# Fitting a Minibinder to a Clostridium Acyltransferase

The surface our binder covers, on an acyltransferase from Clostridium, is built largely from strands and loops. It offers aromatic and aliphatic side chains, with polar and charged groups among them. The binder has 78 residues and meets it mainly through two helices.

Target sequence: MSVTSVLIKCIKWSLSFVRLLRIKLVYGRKVELHLFHGKPVYIGKNCSFKVIGEGKIIIHGAVYFDDYCTVLADNGRIVIENSTYFNTFSRLISKGEINIAQGCMFGSNVSIYDHDISLEVKEFGQKYSVKPVKIGEYVWCGINTVVTKNLKSNVLHVGNPVVYKKVSIPLMDRKHR

Starting binder: SDLELISFKELMDDLFEDFDEPKEGMKLMEEALQILLKLADDDDDDDDEKEKEIKLSSGKVFVLAYDPKGDVHLYKKN

Folding the sequences together gives this model.
């Protein structure tokens, strides 16, 4: 590994540390950042972490956010378990509850929402329908997937566009005894 | 080189094992999946399995394969 490569990695991790510190200083107990086997959260450039009202964000280490990701707890609770990767421009916005188990891979421009605008004529645009979103372990969401409901463990989800065949593919991990 | 069938859990464990930046592996997996899905969509029915090799700068090599039944298989090249 070249000296230049090592320096670049050190700079990236130092910047991530500064971003994490800023988030913790602003939000205090509303954002919990835990280590997983000594591995912290990594936050790329231009990510947005925000807590509004009674929101809360809990991240259990070894979680990687690439550049331009958004995590917004708007009176909702977001829990992310270890060994999970969010590619560029992915976003999580919670008004209720989003739980993501360990070992997940989210492609670029993936959106995870636990709410939708009410379609009742009188309430259109003024209220939200909120249902918890629970994502199982070892889930792979392809690029441009919109997640608004629970995802089973060990499944590959390919989202929109229409030109792709939608395939639910079990990515089974057989446990050893 | 032999190909060893692996689970997605084994892949994720491997990508997170060696370093503090799994970015290269994750981006290459995303690109490979997109290519495979396009190949599967463009072909009419044939028995051919579609494959895309993924080579990391570390020298690790994985293979992502899509079969005609719509299953995705992961291999590590040893």
């Amino acid at each position: 590994m070249s000296v230049t490569s090592v320096l670049i990695k050190c700079i990236k991790w130092s910047l991530s540390f500064v971003r994490l510190l800023r988030i913790k200083l602003v939000y205090g107990r509303k954002v919990e950042l835990h280590l997983f086997h000594g591995k912290p959260v990594y936050i790329g450039k231009n990510c947005s972490f925000k807590v509004i009202g009674e929101g809360k964000i809990i991240i259990h280490g070894a979680v990687y956010f690439d550049d331009y990701c958004t995590v917004l707890a708007d009176n909702g609770r977001i829990v992310i378990e270890n060994s999970t990767y969010f590619n560029t421009f992915s976003r999580l916005i919670s008004k209720g509850e989003i739980n993501i188990a360990q070992g997940c891979m989210f492609g670029s421009n993936v959106s995870i929402y636990d709410h939708d605008i009410s379609l009742e004529v009188k309430e259109f645009g003024q209220k939200y329908s909120v249902k918890p979103v629970k994502i199982g372990e070892y889930v792979w969401c392809g690029i441009n997937t919109v997640v608004t409901k629970n995802l089973k463990s060990n499944v590959l989800h390919v989202g929109n566009p229409v030109v792709y065949k939608k395939v639910s593919i079990p990515l089974m991990d057989r446990k050893h005894r | 080189s032999d190909l060893e069938l692996i689970s997605f859990k084994e892949l994720m464990d491997d990508l997170f094992e060696d370093f503090d930046e799994p970015k290269e592996g994750m981006k290459l997996m995303e690109e490979a999946l997109q290519i495979l899905l396009k190949l599967a969509d463009d072909d009419d029915d044939d028995d051919d399995e579609k494959e895309k090799e993924i080579k990391l700068s570390s020298g690790k090599v994985f293979v992502l394969a899509y079969d005609p039944k719509g299953d995705v298989h992961l291999y590590k090249k040893n």

All structures and all effects of sequence changes here are inferred by computation, not measured. Each mutant is compared with the parent sequence, the best design so far, and its substitutions are kept only if it improves on that parent.

## 1. E30L and L64I

In the binder's second helix, Glu30 hydrogen-bonds to target Asn87 and Ser108; in its third strand, Leu64 touches target Trp140. Would E30L with L64I make the binder better?

Result: Probably not; it looks far worse. Leu30 only grazes the target, Ile64 makes no lasting contact, and the binder shifts. Leucine's side chain cannot hydrogen-bond, which may explain part of the loss.

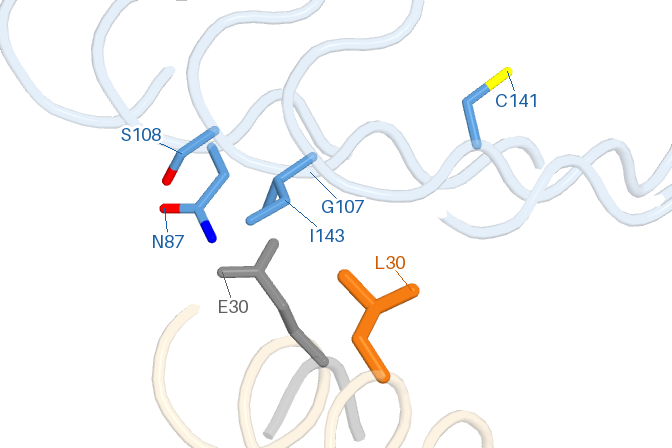
E30L near target Asn87 and Ser108, with the old side chain gray, the new orange and target residues blue. Only one of the repeated predictions is pictured each time, with dashes for its possible hydrogen bonds; the discussion ignores those that don't recur across predictions.

## 2. D13W and V72L

Binder Asp13, in the first helix, brushes target Tyr138, while Val72, in the fourth strand, rests on target Leu156 and Ile169. Could D13W with V72L tighten the hold?

Result: No, a far looser hold is predicted. The new tryptophan reaches target Phe36 and His37, Leu72 keeps only target Leu156, and binder Lys27 loses its salt bridge and hydrogen bond. The added bulk may push the binder out of register.

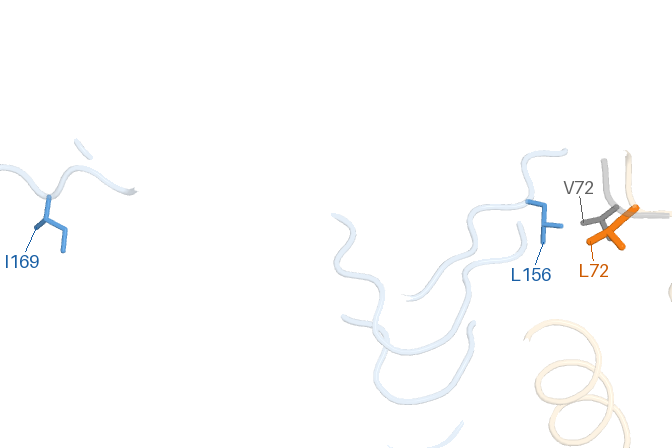
V72L beside target Leu156 and Ile169.

## 3. K9E and A40D

Binder Lys9, in the first helix, lies against target Tyr138; Ala40, in the second, has no steady partner. Is K9E with A40D a gain or a loss?

Result: A predicted loss. The binder sits differently, with Glu9 and Asp40 forming salt bridges to target Arg22 and Lys24. These pairings apparently fail to make up for the original fit.

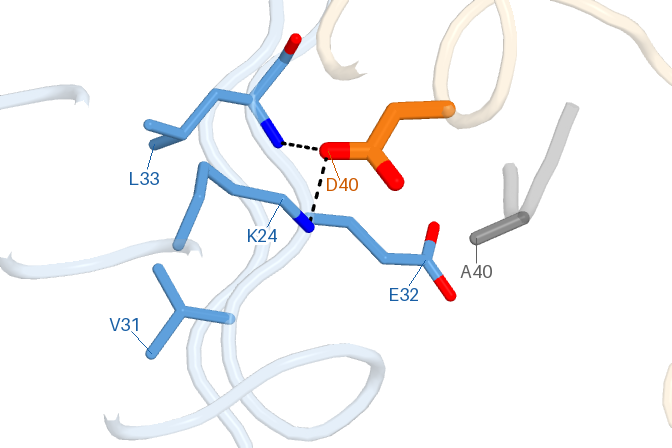
A40D near target Lys24, Glu32 and Leu33, with the old binder overlaid on the new pose.

## 4. E30Q and L37I

Binder Glu30 hydrogen-bonds to target Asn87 and Ser108, and Leu37, two turns along, touches target Val158 and Tyr164. Does E30Q with L37I make the binder stick better?

Result: No, modelled binding is much worse. The binder shifts, Gln30 bonds instead to target Trp140 and the Cys141 backbone, and Ile37 retains only target Val158. Both replacements of Glu30 suggest that its carboxylate matters, though neither is tested alone.

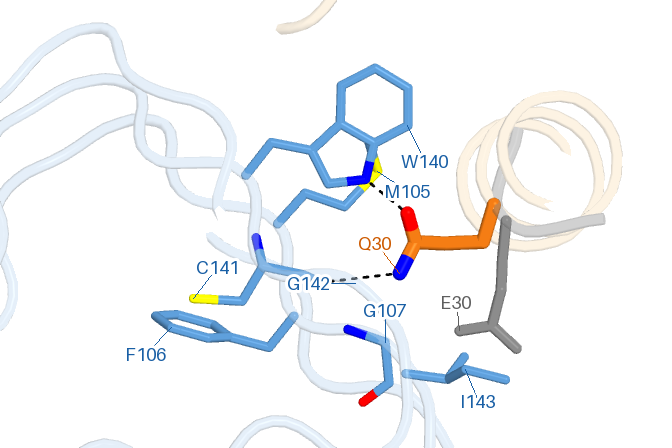
E30Q among target Gly107, Trp140 and Cys141.

## 5. S7R and E21D

Neither binder Ser7, in a loop, nor Glu21, in the second helix, touches the target consistently. Would S7R with E21D improve the design?

Result: Probably not; it looks far worse. The binder can no longer be placed reliably, which the parent's contacts do not explain.

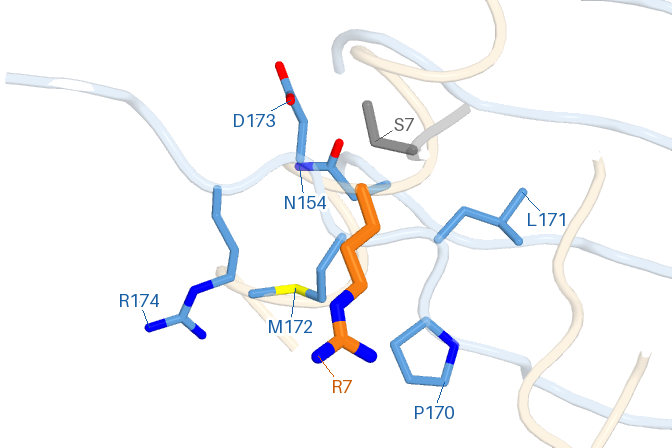
S7R overlaid on the parent's pose, near target Leu171, Met172 and Arg174.

## 6. D20V and V72Y

Asp20, in the loop between the binder's helices, hydrogen-bonds to target Trp13; Val72 touches target Leu156 and Ile169. Could D20V with V72Y give a firmer grip?

Result: No, a much weaker grip is expected, and the binder's position is uncertain. Valine gives up the hydrogen bond, and tyrosine may crowd a small hydrophobic site.

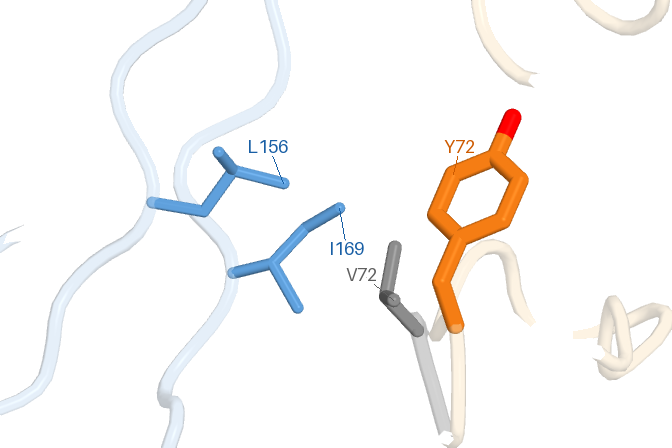
V72Y overlaid on the parent's pose, beside target Leu156 and Ile169.

## 7. D13A and D20E

Binder Asp13 skims target Tyr138, and Asp20 bonds to target Trp13. Would you call D13A with D20E a gain or a loss?

Result: A loss, by prediction. Ala13 has no steady contact, yet Glu20 preserves the hydrogen bond and reaches target Lys9. The contacts offer no clear cause.

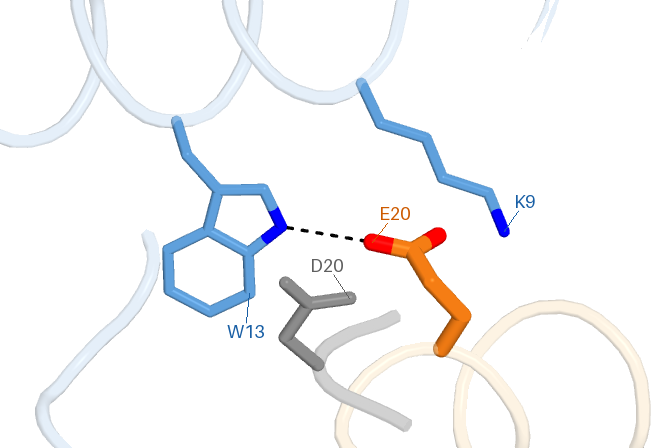
D20E with target Lys9 and Trp13.

## 8. L33W and D41Q

On the binder's second helix, Leu33 nestles against target Trp140 and Leu156, while Asp41 grazes target Val163. Does L33W with D41Q help it stick?

Result: No, computed binding is far worse, with no dependable placement. Tryptophan may be too large for the space leucine fills.

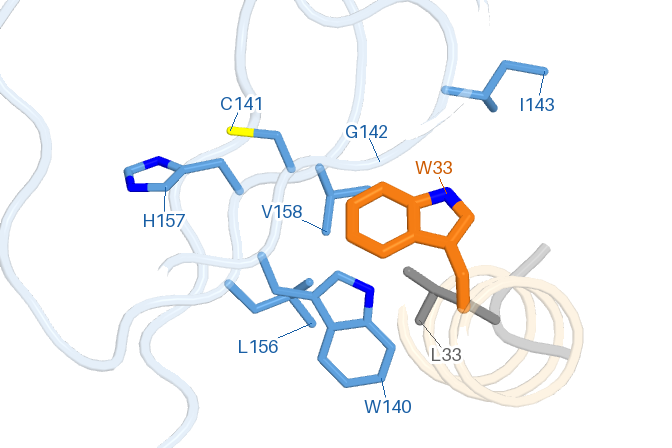
L33W among target Trp140, Leu156 and Val158.

## 9. K9A and M26F

Binder Lys9 touches target Tyr138, and Met26, in the second helix, meets target Tyr85 and Met105. Would K9A with M26F make a better binder?

Result: Probably not; it looks much worse, and no convincing arrangement emerges. A rigid ring may fit poorly at position 26, or losing lysine's long chain may uncover target Tyr138.

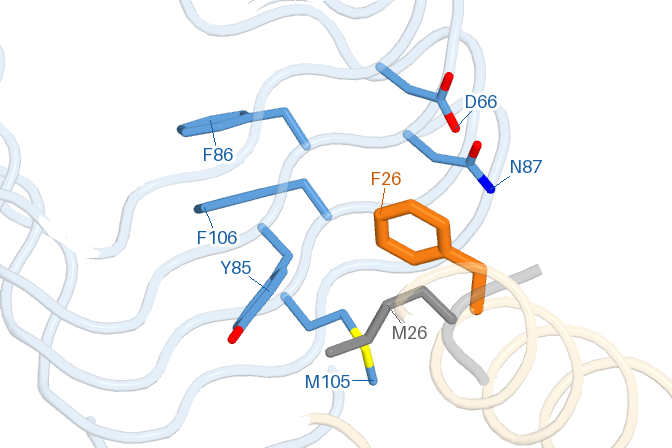
M26F near target Tyr85 and Met105.

## 10. K23L and M26K

Binder Lys23, in the second helix, lies on target Tyr64 and pairs with target Asp66, close to the like charge of target Lys12. Met26 touches target Tyr85 and Met105. Could K23L with M26K strengthen the hold?

Result: No, the predicted hold is far looser and the placement unresolved. Removing a salt bridge and putting a charge against a hydrophobic patch could each be costly.

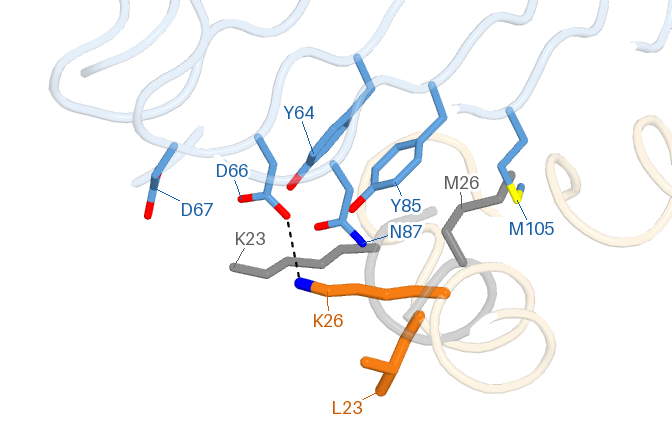
K23L and M26K near target Tyr64, Asp66, Tyr85 and Met105.

## 11. L33M and Q34V

Binder Leu33 contacts target Trp140 and Leu156; its neighbor Gln34 leans on target Ile143. Is L33M with Q34V a gain or a loss?

Result: A large predicted loss. Met33 adds target Gly142 and Val158 to its contacts, but Val34 loses touch and binder Lys27 drops its hydrogen bond to target Asn87. The extra packing apparently does not compensate.

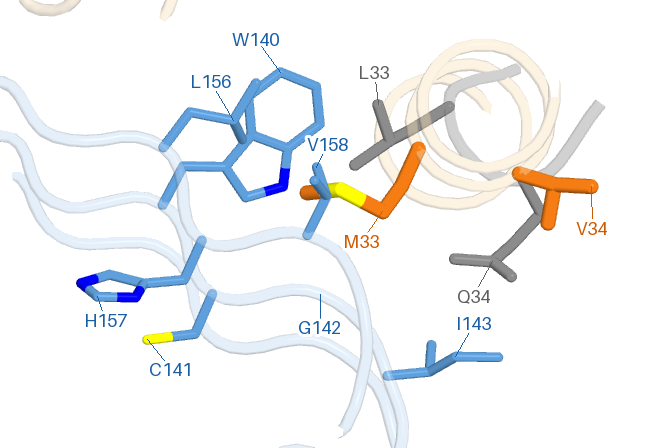
L33M and Q34V near target Trp140, Ile143 and Leu156.

## 12. S7I and D20N

Binder Ser7 has no regular partner, while Asp20 hydrogen-bonds to target Trp13. Does S7I with D20N improve binding?

Result: No, predicted binding is far worse, and the binder finds no clear position. Asparagine can still hydrogen-bond, so charge may matter, although the mutant carrying D20E keeps the charge and also loses ground.

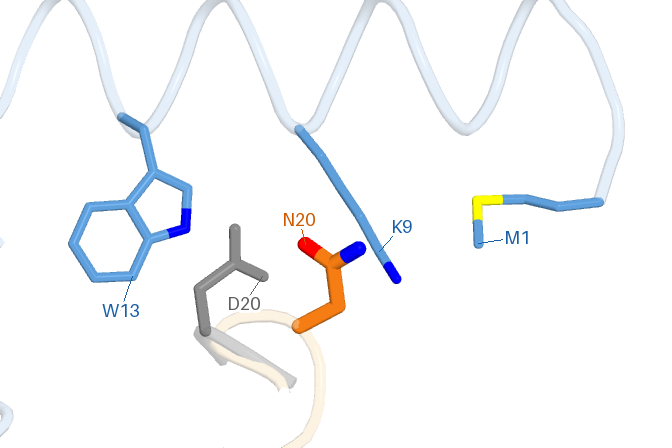
D20N overlaid on the parent's pose, near target Lys9 and Trp13.

## 13. M12I and F16W

In the binder's first helix, Met12 touches target Gly103 and Met105. Phe16 covers target Ala62, Ser83 and Thr84, its backbone bonding to target Lys39. Would M12I with F16W make the binder better?

Result: Probably, yes, and this mutant becomes the parent sequence. The old contacts persist, Ile12 adds target Tyr138, and Trp16 adds target Val63 and a hydrogen bond to the target's Ser83 backbone. Binder Asp20 also gains a salt bridge to target Lys12. Tryptophan's ring NH, which phenylalanine lacks, plausibly helps, but the two substitutions cannot be separated.

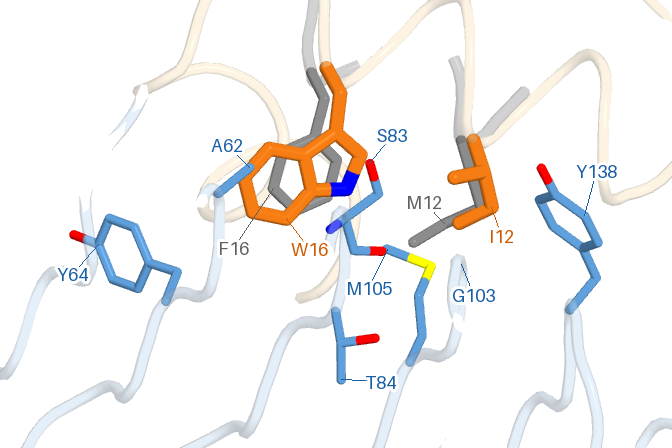
M12I and F16W with target Ala62, Ser83, Met105 and Tyr138.

## 14. K23H and E31A

Binder Lys23 now lies against target Tyr64 and Tyr85 and pairs with target Asp66; Glu31, on the same helix, has no stable contact. Could K23H with E31A tighten the hold?

Result: No, the modelled hold is far looser. Neither new residue engages the target steadily, and the binder shifts. Histidine, shorter and mostly neutral, probably cannot replace lysine's reach and charge.

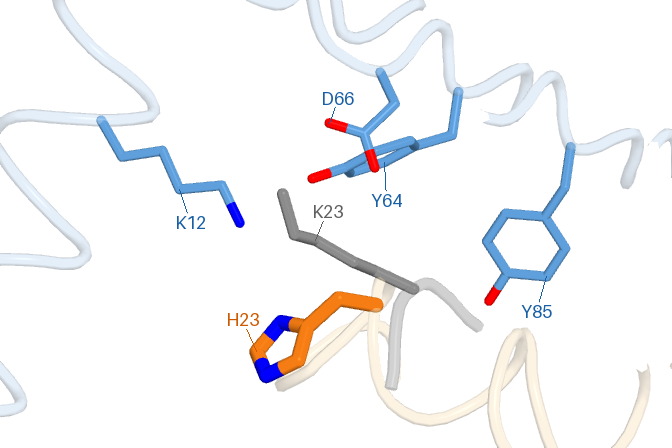
K23H near target Tyr64, Asp66 and Tyr85.

## 15. F19M and M26A

Binder Phe19, in the loop between the helices, touches target Trp13, Pro40, Tyr42 and Ala62. Met26 meets target Tyr85, Met105 and Phe106. Is F19M with M26A a gain or a loss?

Result: A predicted gain, so both join the parent sequence. Met19 trades target Tyr42 for Lys39, and Ala26 still touches target Tyr85 and Met105. Binder Lys23 and Met29 add packing against target Asp66 and Met105, respectively. Less bulk may let the second helix settle more snugly.

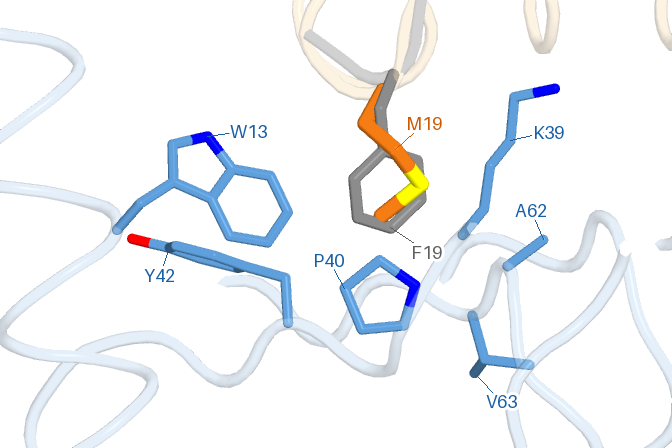
F19M among target Trp13, Lys39, Pro40 and Tyr42.

## 16. K9M and V72Y

Binder Lys9 rests on target Tyr138, and Val72 on target Leu156 and Ile169. Does K9M with V72Y make the binder stick better?

Result: No, expected binding is much worse, with no trustworthy placement. Both mutants carrying V72Y behave this way, suggesting crowding, though their partner substitutions may contribute.

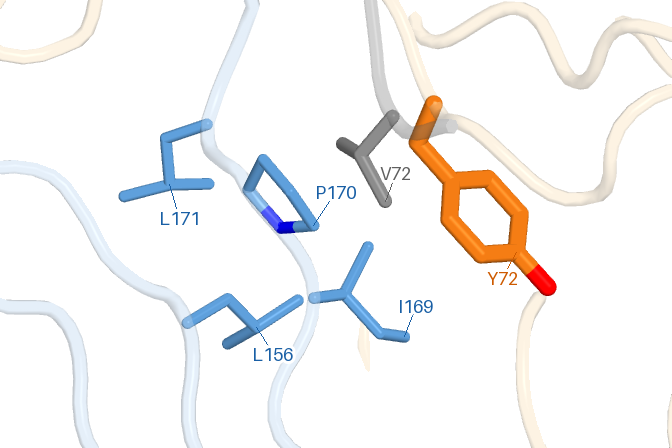
V72Y overlaid on the parent's pose, near target Leu156, Ile169 and Leu171.

## What does this target want?

The best design is mutant 15, carrying M12I, F16W, F19M and M26A. It is predicted to bind far better than the start, with a confidently modelled interface.

Final binder: SDLELISFKELIDDLWEDMDEPKEGAKLMEEALQILLKLADDDDDDDDEKEKEIKLSSGKVFVLAYDPKGDVHLYKKN

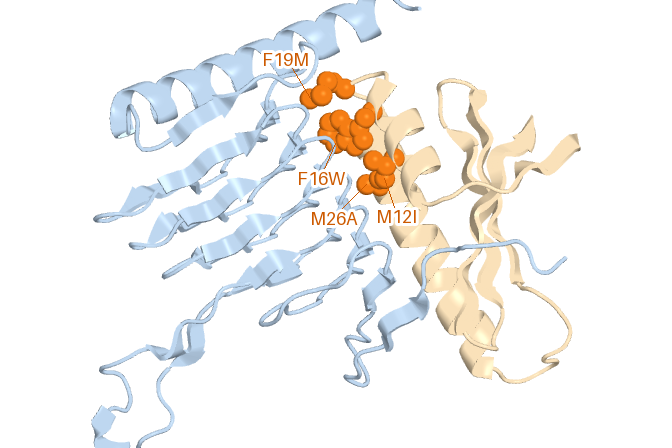
The final complex, with the target pale blue, the binder pale orange and side chains that differ from the start as orange spheres.

Because substitutions come in pairs, preferences at single positions remain inferences. The predictions favor a hydrophobic binder face, with Phe8, Ile12, Met29, Leu33 and Leu64 spread over target Met105, Tyr138 and Trp140. They also favor a hydrogen-bonding aromatic at binder position 16, flexible methionine at 19 and small alanine at 26.

Around that face, the favored binder keeps Lys9 on target Tyr138, Asp20 near target Lys9, Lys12 and Trp13, Lys23 and Lys27 paired with target Asp66, and Glu30 bonded to target Ser108. The predictions argue against replacing these charged side chains, and against bulky rings at binder positions 26, 33 and 72.